# Recognition of a bacterial CYTH domain-containing protein by an antibody Fv

The target was a bacterial CYTH domain-containing protein: MREIEIKAHVTDGATIRVALARQGVVLSQPVTQHDVVWGAPGVDGGNDNTSPWLRIRSEKKGEDERHIFTLKRSVTNQLDSIEHETGIDDPEQMVNIINELGYVLYSDLTKTRQKAQIGDIEICLDTVEGLGDFIEAEKLVADDAEYQPVIDELWALFDEIGVSRDKEVTDGYDVLMNKRLGKE

The starting Fv, with heavy and light chains each numbered sequentially: VH: EVQLVESGGGLVQPGRSLRLSCTASGFLFQLFRMDWVRQAPGKGLEWVAEIEKKKKDYHTEYAESVKGRFTISRDDSKSIVYLQMNSLRTEDTALYYCTRGPWPISLKDDNHNMKVWGKGTTVTVSS VL: DIQMTQSPSSVSASVGDRVTITCRASQSVSSKLNWYQQKPGKAPKLLIYKASTLQSGVPSRFSGSGSGTDFTLTISSLQPEDFASYFCQQGDSLPLTFGGGTKVEME

Modelled complex:
Amino acid sequence: MREIEIKAHVTDGATIRVALARQGVVLSQPVTQHDVVWGAPGVDGGNDNTSPWLRIRSEKKGEDERHIFTLKRSVTNQLDSIEHETGIDDPEQMVNIINELGYVLYSDLTKTRQKAQIGDIEICLDTVEGLGDFIEAEKLVADDAEYQPVIDELWALFDEIGVSRDKEVTDGYDVLMNKRLGKE
Amino acid sequence: EVQLVESGGGLVQPGRSLRLSCTASGFLFQLFRMDWVRQAPGKGLEWVAEIEKKKKDYHTEYAESVKGRFTISRDDSKSIVYLQMNSLRTEDTALYYCTRGPWPISLKDDNHNMKVWGKGTTVTVSS
Amino acid sequence: DIQMTQSPSSVSASVGDRVTITCRASQSVSSKLNWYQQKPGKAPKLLIYKASTLQSGVPSRFSGSGSGTDFTLTISSLQPEDFASYFCQQGDSLPLTFGGGTKVEME
Repeated sequence: MREIEIKAHVTDGATIRVALARQGVVLSQPVTQHDVVWGAPGVDGGNDNTSPWLRIRSEKKGEDERHIFTLKRSVTNQLDSIEHETGIDDPEQMVNIINELGYVLYSDLTKTRQKAQIGDIEICLDTVEGLGDFIEAEKLVADDAEYQPVIDELWALFDEIGVSRDKEVTDGYDVLMNKRLGKE
Repeated sequence: EVQLVESGGGLVQPGRSLRLSCTASGFLFQLFRMDWVRQAPGKGLEWVAEIEKKKKDYHTEYAESVKGRFTISRDDSKSIVYLQMNSLRTEDTALYYCTRGPWPISLKDDNHNMKVWGKGTTVTVSS
Repeated sequence: DIQMTQSPSSVSASVGDRVTITCRASQSVSSKLNWYQQKPGKAPKLLIYKASTLQSGVPSRFSGSGSGTDFTLTISSLQPEDFASYFCQQGDSLPLTFGGGTKVEME
């Protein structure tokens, strides 16, 4: 299965929420996620795509809090990866473990996310601390599916809910945050 | 082991300046906001200043009693928090603690507390 | 500024006694109320955060309650190591403010 996704900047989240409601769409309860990501040792060398990334995710949904440790490694390409994750009790101790392994901090990012499903398309509304509001749409397709028809479908949905393609964002949140902080 | 070690206290005359340092170790310093809290001899605790992390643009806040005289700053590369204290007064005499908050989870659950404390450094302002 | 009024300022008690300390905020701080213990010559130690959540390693004889403006710290059965000063602190808004403290001393 192949994931195809688009992302756009949001300037009027209230209008988009009304448009989603008009489609009969119910947004999930908001989940706040604090993500801290580390890159592999020898990283000046971002020397191959098979080096693992490590993430501590701290989640809050209402009053429920949990911490999740994730290792992700690309195998042959960006869409073919091994992912392992487990709950952890002590994120600060996990930070110490990661640092003792020589891993290098890559990003520190907090967002609040609500999800919705429209047919086989997943919508995410994100408020990212320090970056603003974003919307994502993604669809799982067969490995042999044609790319452009799926992209056209996703943008047609965005058009229906008032998301202009001139708001397209092609960078990940980590890249956007590093641009904001690294230019200082 | 998470530690905060303050230094730079001493005896100074009113009107003079002093710079406190707080060296942090055992945690990823850049992920946390940091505070100074003071305690005058035989008295209670008084919050002095706070500095946010880089992604919050190092935003600072001060108690009214020190505003305009004290400046909090940080150096993430050295894991140090500073408190520059100018125009010192006798009422600034206190034990000064460097403090760190809890692991951050969300923007909305911003309960400011001081989970980690140093041992403090003493500032005495007298003629 | 949110003023924190803590009472009593001191209490004499014996081992095994139940001790209750109160803290009142001049305006609502919802549940953003923290409690600290300080022994002579030592730095404060966080006991309770979010009004009622015990910090890791704090004995279960400590409990906190309240929301809004009125909060209580209770020690259900005082132990010798509990003779100390206790402070409440609101974490809702800057400037952060502490109560005046309560000294719990041996009778």

All structures and effects on binding described here were computed, and are best read as plausible estimates rather than measurements.

## The heavy-chain loops around target His34

Carrying heavy Gln30→Ile/Lys54→Tyr/Pro104→Leu, the complex was predicted to be far less stable than that of the starting design, which was kept. Heavy Gln30 had rested against target Leu105, and heavy Lys54 had only grazed target Leu181. Heavy Pro104, in CDR-H3, had lain against target His34 and hydrogen-bonded to it through the backbone. The variant could not be placed reliably on the target. Removing the proline ring may have loosened the loop, but its effect could not be separated from the others.

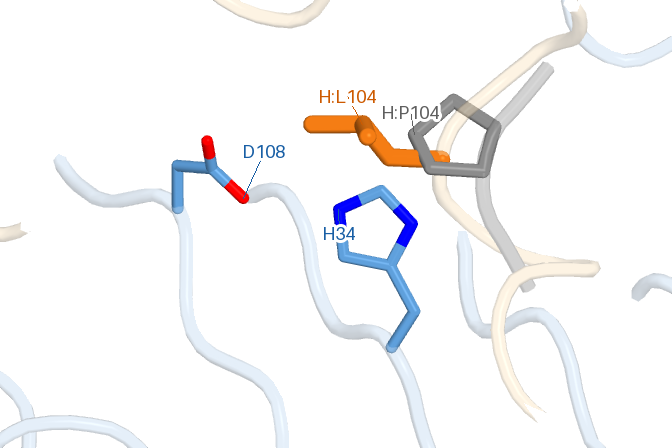
Heavy Pro104→Leu near target His34 and Asp108, with the variant laid onto the earlier pose and the old side chain gray, the new one orange and target residues blue. The close-ups each come from a single predicted structure, whose polar contacts are dashed; the description keeps to bonds found in a majority of the models.

Heavy Ile105→Leu with light Leu94→Tyr yielded a binder expected to grip the target less firmly than the starting design. Heavy Ile105 had touched target Lys60, Glu65 and His67, whereas leucine reached only Glu65. Elsewhere, heavy Lys56 lost its salt bridge to target Glu129, and heavy Leu28 parted from target Leu105. Light position 94 made no lasting contact in either form, so the shifted branch point at heavy 105 seemed the likelier cause.

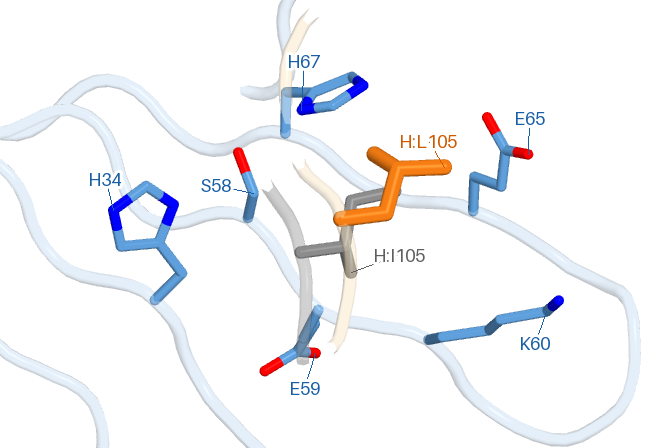
Heavy Ile105→Leu among target Ser58, Lys60, Glu65 and His67.

Introducing heavy Trp103→Pro/Pro104→Phe/Ile105→Phe sharply lowered the predicted affinity relative to the starting design. Heavy Trp103 had spanned target His34 and Val36 on a strand and Pro91, Glu92 and Val95 on a helix, while hydrogen-bonding to target Ser58. Proline offers neither the broad face of an indole nor its hydrogen-bond donor, and the neighbouring phenylalanines added bulk. No dependable pose emerged, plausibly because this whole stretch of loop had been reshaped.

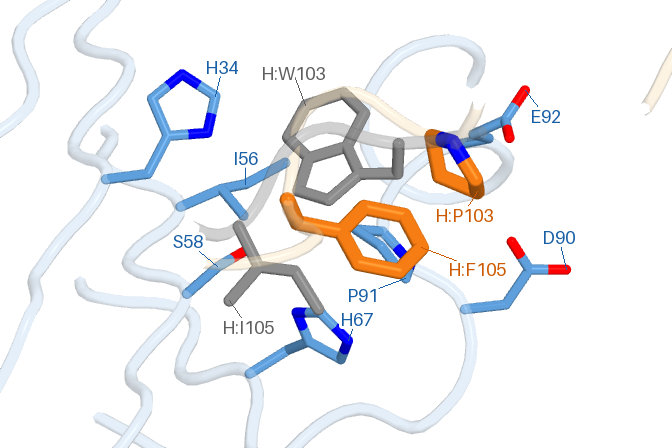
Heavy Ile105→Phe and Trp103→Pro, laid onto the earlier pose, near target His34, Ser58, His67, Pro91 and Glu92.

The heavy Leu31→Gly/Trp103→Ile variant, set against the starting design, was modelled as a far weaker binder. Heavy Leu31, in CDR-H1, had leaned on target Val36 and Asp108, sharing Val36 with heavy Trp103. Both substitutions removed nonpolar surface from the same patch, which probably explains why the variant found no well-defined position.

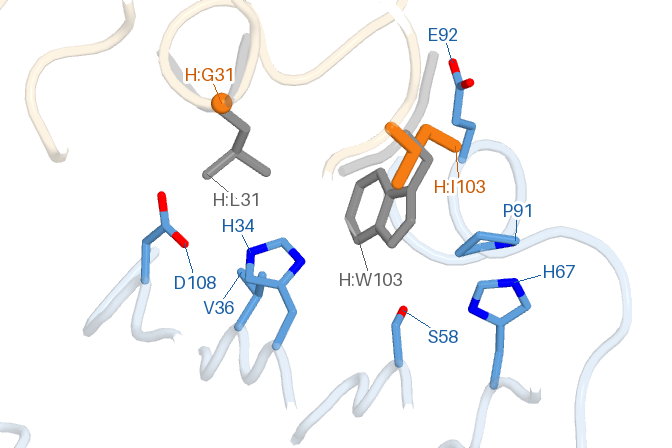
Heavy Trp103→Ile and Leu31→Gly, laid onto the earlier pose, near target His34, Val36, Pro91 and Asp108.

## The Trp38 patch and the target's charged surface

With heavy Leu28→Met/Lys54→Glu, the computed complex appeared more stable than that of the starting design, and this variant became the best design so far. Heavy Met28 kept the leucine's contacts with target Trp38 and Val95, though not Leu105. Heavy Glu54 settled against target Leu181 and formed a salt bridge with target Lys183, while heavy Phe32 gained contact with target Glu92. Reversing the charge near a target lysine was an attractive explanation, although neither substitution was tested alone.

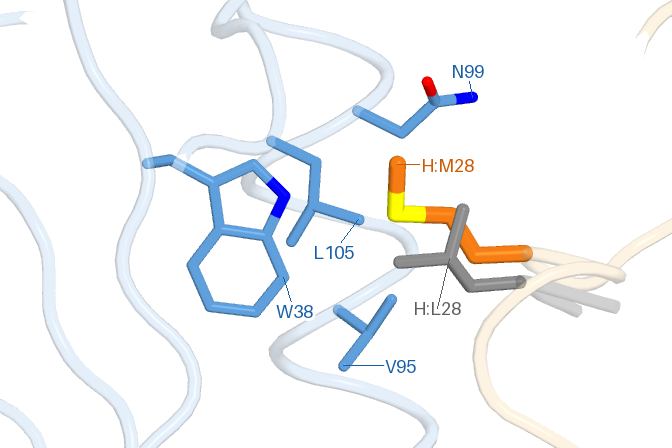
Heavy Leu28→Met beside target Trp38, Val95, Asn99 and Leu105.

Heavy Leu31→Trp/Ser106→Asp/Leu107→Ile gave a binder predicted to hold the target far less firmly than the best design so far. Heavy Leu31 had fitted among target Val36, Leu105 and Asp108, heavy Ser106 against target Thr32, and heavy Leu107 against target Glu129. The new pose was too uncertain to interpret. Tryptophan may have been too large for the leucine's space, and aspartate may have brought unwelcome charge toward Glu129.

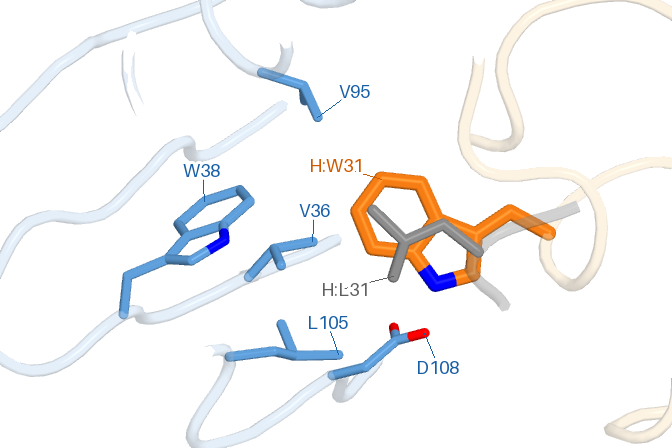
Heavy Leu31→Trp among target Val36, Trp38, Val95, Leu105 and Asp108.

Introducing heavy Asp57→Tyr/Ser106→His into the best design so far greatly reduced its expected affinity. Heavy Asp57, in CDR-H2, had formed a salt bridge with Arg180 on a target helix, which a neutral tyrosine could not reproduce. Histidine meanwhile put a ring where a small serine had met target Thr32. Either change could have accounted for the absence of a reliable pose.

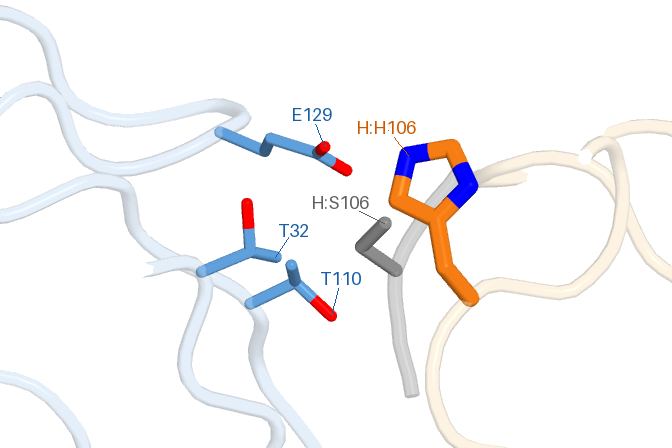
Heavy Ser106→His near target Thr32, Thr110 and Glu129.

The heavy Asp57→Lys/Ser106→Gln variant was predicted to be a far weaker binder than the best design so far. It too lacked a settled position. Lysine put a like charge where aspartate had paired with target Arg180, and glutamine enlarged the side chain beside target Thr32. Every replacement of heavy Asp57 came with one of heavy Ser106, so the value of the salt bridge and that of a small residue remained entangled.

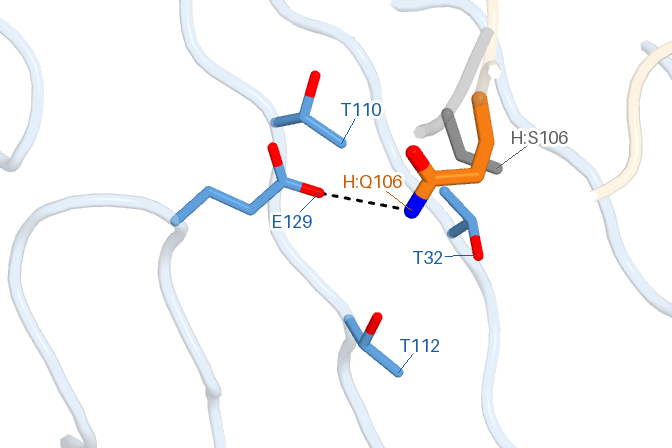
Heavy Ser106→Gln near target Thr32, Thr110, Thr112 and Glu129.

Carrying heavy Lys55→Ser/Pro102→Asp, the modelled complex appeared more stable than that of the best design so far, and both substitutions were carried forward. Heavy Lys55 had made a salt bridge to target Asp108, a hydrogen bond to target Thr110 and a backbone hydrogen bond with target Arg180. Serine simply touched Asp108 and hydrogen-bonded to it. Nearby, heavy Lys53 gained close contact with Asp108 and a hydrogen bond to target His34, perhaps because it no longer had so long a cationic neighbour. Heavy position 102 made no steady contact before or after, and heavy Asp109 lost its salt bridge to target Lys60, so the contacts explained the gain only in part.

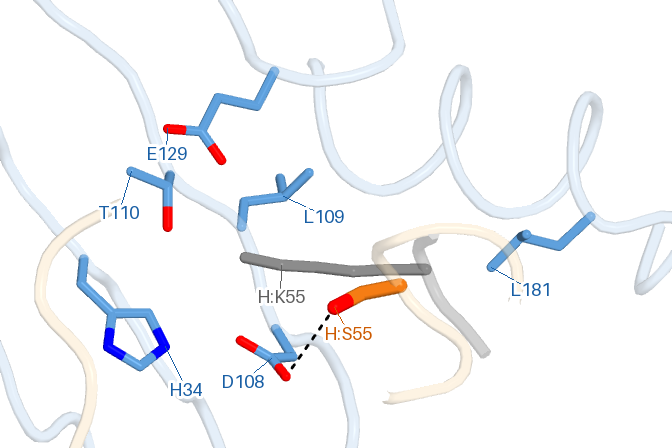
Heavy Lys55→Ser near target His34, Asp108, Thr110 and Glu129.

## The target helix bearing Glu92

Heavy Phe32→Lys/Arg100→Gly yielded a binder computed to grip less firmly than the best design so far. Heavy Phe32 had lain against target Glu92, and heavy Arg100 had formed a salt bridge with it. Neither replacement engaged the target, so the new lysine did not stand in for the arginine. The pose shifted, bringing heavy Ile105 to target Ser58 and Pro91 but breaking the hydrogen bonds from heavy Lys53 to target His34 and from heavy Trp103 to Ser58. The contacts at Glu92 may therefore have helped to orient the loops.

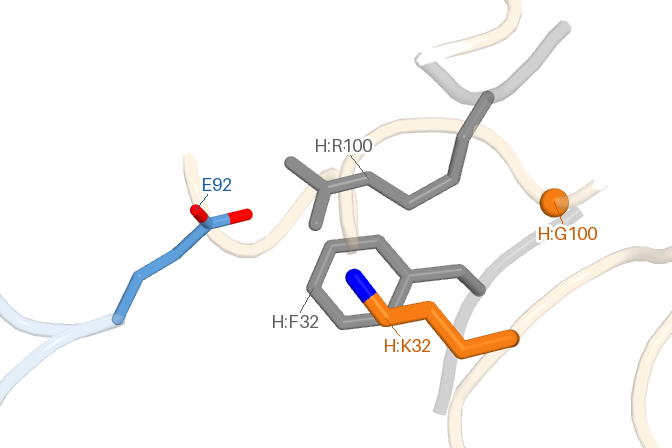
Heavy Phe32→Lys and Arg100→Gly beside target Glu92.

Introducing heavy Trp103→Phe/Asp109→Ser lowered the predicted affinity of the best design so far. Phenylalanine touched target Pro91 and Glu92, but gave up the tryptophan's contacts with target His34, Val36 and Val95 and its hydrogen bond to Ser58. Heavy Ser109 did not keep the aspartate's contact with target Lys60, and light Lys50 lost its salt bridge to target Glu65. New contacts from heavy Leu107 to target Thr32 and Lys60 apparently did not compensate.

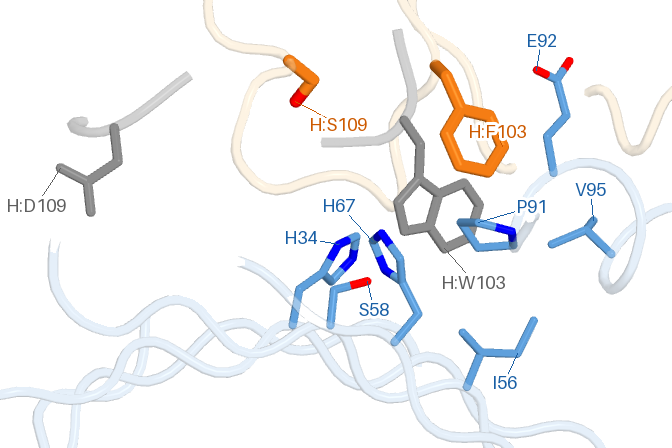
Heavy Trp103→Phe and Asp109→Ser with target His34, Ser58, Pro91, Glu92 and Val95.

The heavy Met28→Leu/Trp103→Phe variant, set against the best design so far, was expected to be a weaker binder. Heavy Leu28 met target Trp38 and Val95, just as methionine had. Heavy Phe103 lay against target Glu92 and Val95 and again lost target His34, Val36 and Ser58, while heavy Lys56 lost its salt bridge to target Glu129. Although neither phenylalanine variant isolated the change, both suggested that the smaller ring could reach the helix but could not also span to the strands.

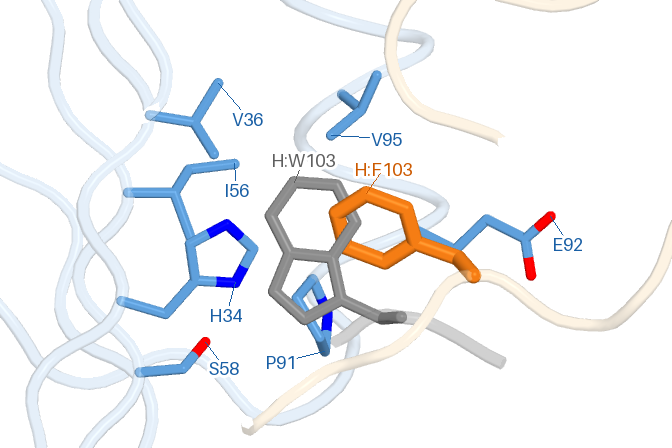
Heavy Trp103→Phe among target His34, Val36, Ser58, Glu92 and Val95.

## CDR-H1 and CDR-H2, from target Trp38 to Glu129

With heavy Leu31→Asn/Ser55→Tyr, the complex was predicted to be far less stable than that of the best design so far. Heavy Leu31 had nestled among target Val36, Val95, Leu105 and Asp108, a largely nonpolar setting likely to suit an amide poorly. Tyrosine put a large ring where heavy Ser55 had hydrogen-bonded to Asp108. Without a trustworthy pose, the two effects could not be told apart.

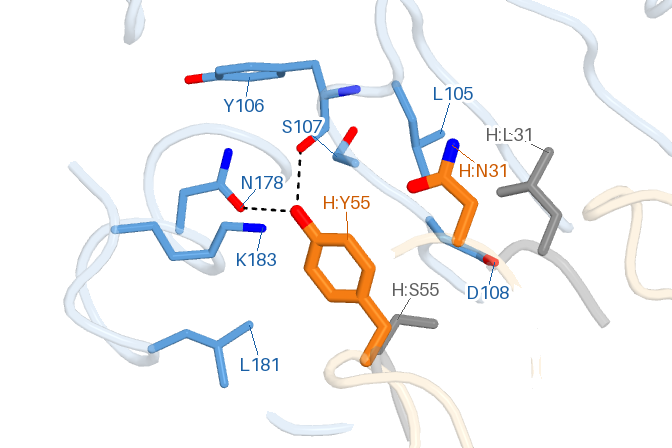
Heavy Ser55→Tyr and Leu31→Asn near target Leu105, Asp108, Asn178 and Leu181.

Heavy Met28→Gln/Lys56→Tyr with light Leu94→Tyr produced a binder predicted to grip the target more firmly than the best design so far, which it replaced. Heavy Gln28 stayed against target Val95 and formed hydrogen bonds to target Trp38 and Asn99, using polar groups that methionine had left unengaged. Heavy Tyr56 exchanged the lysine's salt bridge to target Glu129 for a hydrogen bond and close contact. Heavy Ile105 also gained a backbone hydrogen bond with target Thr110. Light Tyr94 again had no steady contact, so the heavy-chain substitutions seemed the likelier contributors.

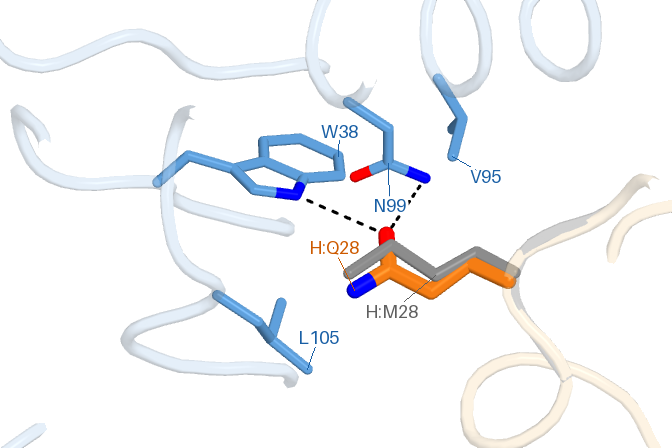
Heavy Met28→Gln beside target Trp38, Val95, Asn99 and Leu105.

Introducing heavy Leu31→Val/Ser55→Tyr into the best design so far steeply lowered its computed affinity. Heavy Leu31 had contacted target Val36, Trp38, Val95, Leu105 and Asp108, whereas the shorter valine only brushed Val95. Heavy Tyr55 lay against target Ser107, Asp108, Met177 and Leu181, and hydrogen-bonded to target Asn178 instead of Asp108. Meanwhile, heavy Gln30, Glu54 and Tyr56 lost close contact with target Leu105, Leu181 and Glu129, respectively. The tyrosine's new interactions may have come at its neighbours' expense, or failed to offset the space left by leucine.

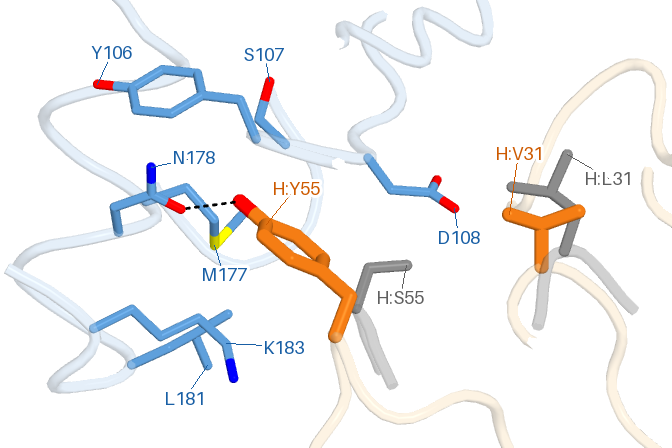
Heavy Ser55→Tyr and Leu31→Val, with the earlier binder laid onto the new pose, near target Ser107, Asp108, Met177, Asn178 and Leu181.

## The interface as a whole

The best design overall carried heavy Leu28→Gln/Lys54→Glu/Lys55→Ser/Lys56→Tyr/Pro102→Asp and light Leu94→Tyr. It was predicted to bind far better than the starting design, with a confidently modelled interface.

Its sequence was: VH: EVQLVESGGGLVQPGRSLRLSCTASGFQFQLFRMDWVRQAPGKGLEWVAEIEKESYDYHTEYAESVKGRFTISRDDSKSIVYLQMNSLRTEDTALYYCTRGDWPISLKDDNHNMKVWGKGTTVTVSS VL: DIQMTQSPSSVSASVGDRVTITCRASQSVSSKLNWYQQKPGKAPKLLIYKASTLQSGVPSRFSGSGSGTDFTLTISSLQPEDFASYFCQQGDSYPLTFGGGTKVEME

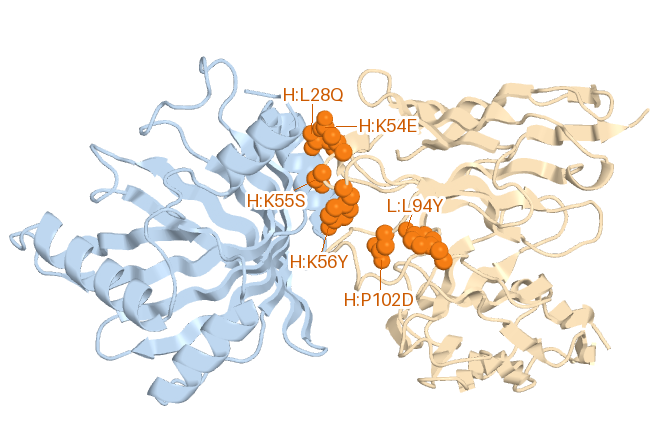
The whole final complex, with the target pale blue, the binder pale orange and the side chains that differ from the start shown as orange spheres.

The predictions favoured a heavy-chain interface built around tryptophan at 103, bridging the target's strands and helix, and leucine at 31, filling the patch around target Val36 and Leu105. They also favoured keeping heavy Pro104, Ile105 and a small Ser106, along with heavy Phe32 and Arg100 against target Glu92. Because substitutions always came in groups, each of these preferences was an inference.

Around that centre, the predictions favoured matched polar groups: an amide at heavy 28 for target Trp38 and Asn99, acids at heavy 54 and 57 for target Lys183 and Arg180, heavy Lys53 and a small hydroxyl at heavy 55 for target Asp108, and tyrosine at heavy 56 for target Glu129. Light Lys50 supplied a salt bridge to target Glu65. Light Tyr94 and heavy Asp102 had no evident benefit, and the latter ended near the like charge of target Glu92.

The changes to avoid, as far as the predictions went, were shrinking heavy Trp103, altering the size or polarity of heavy Leu31, putting bulk at heavy 55 or 106, and removing the charged partners of target Glu92 and Arg180.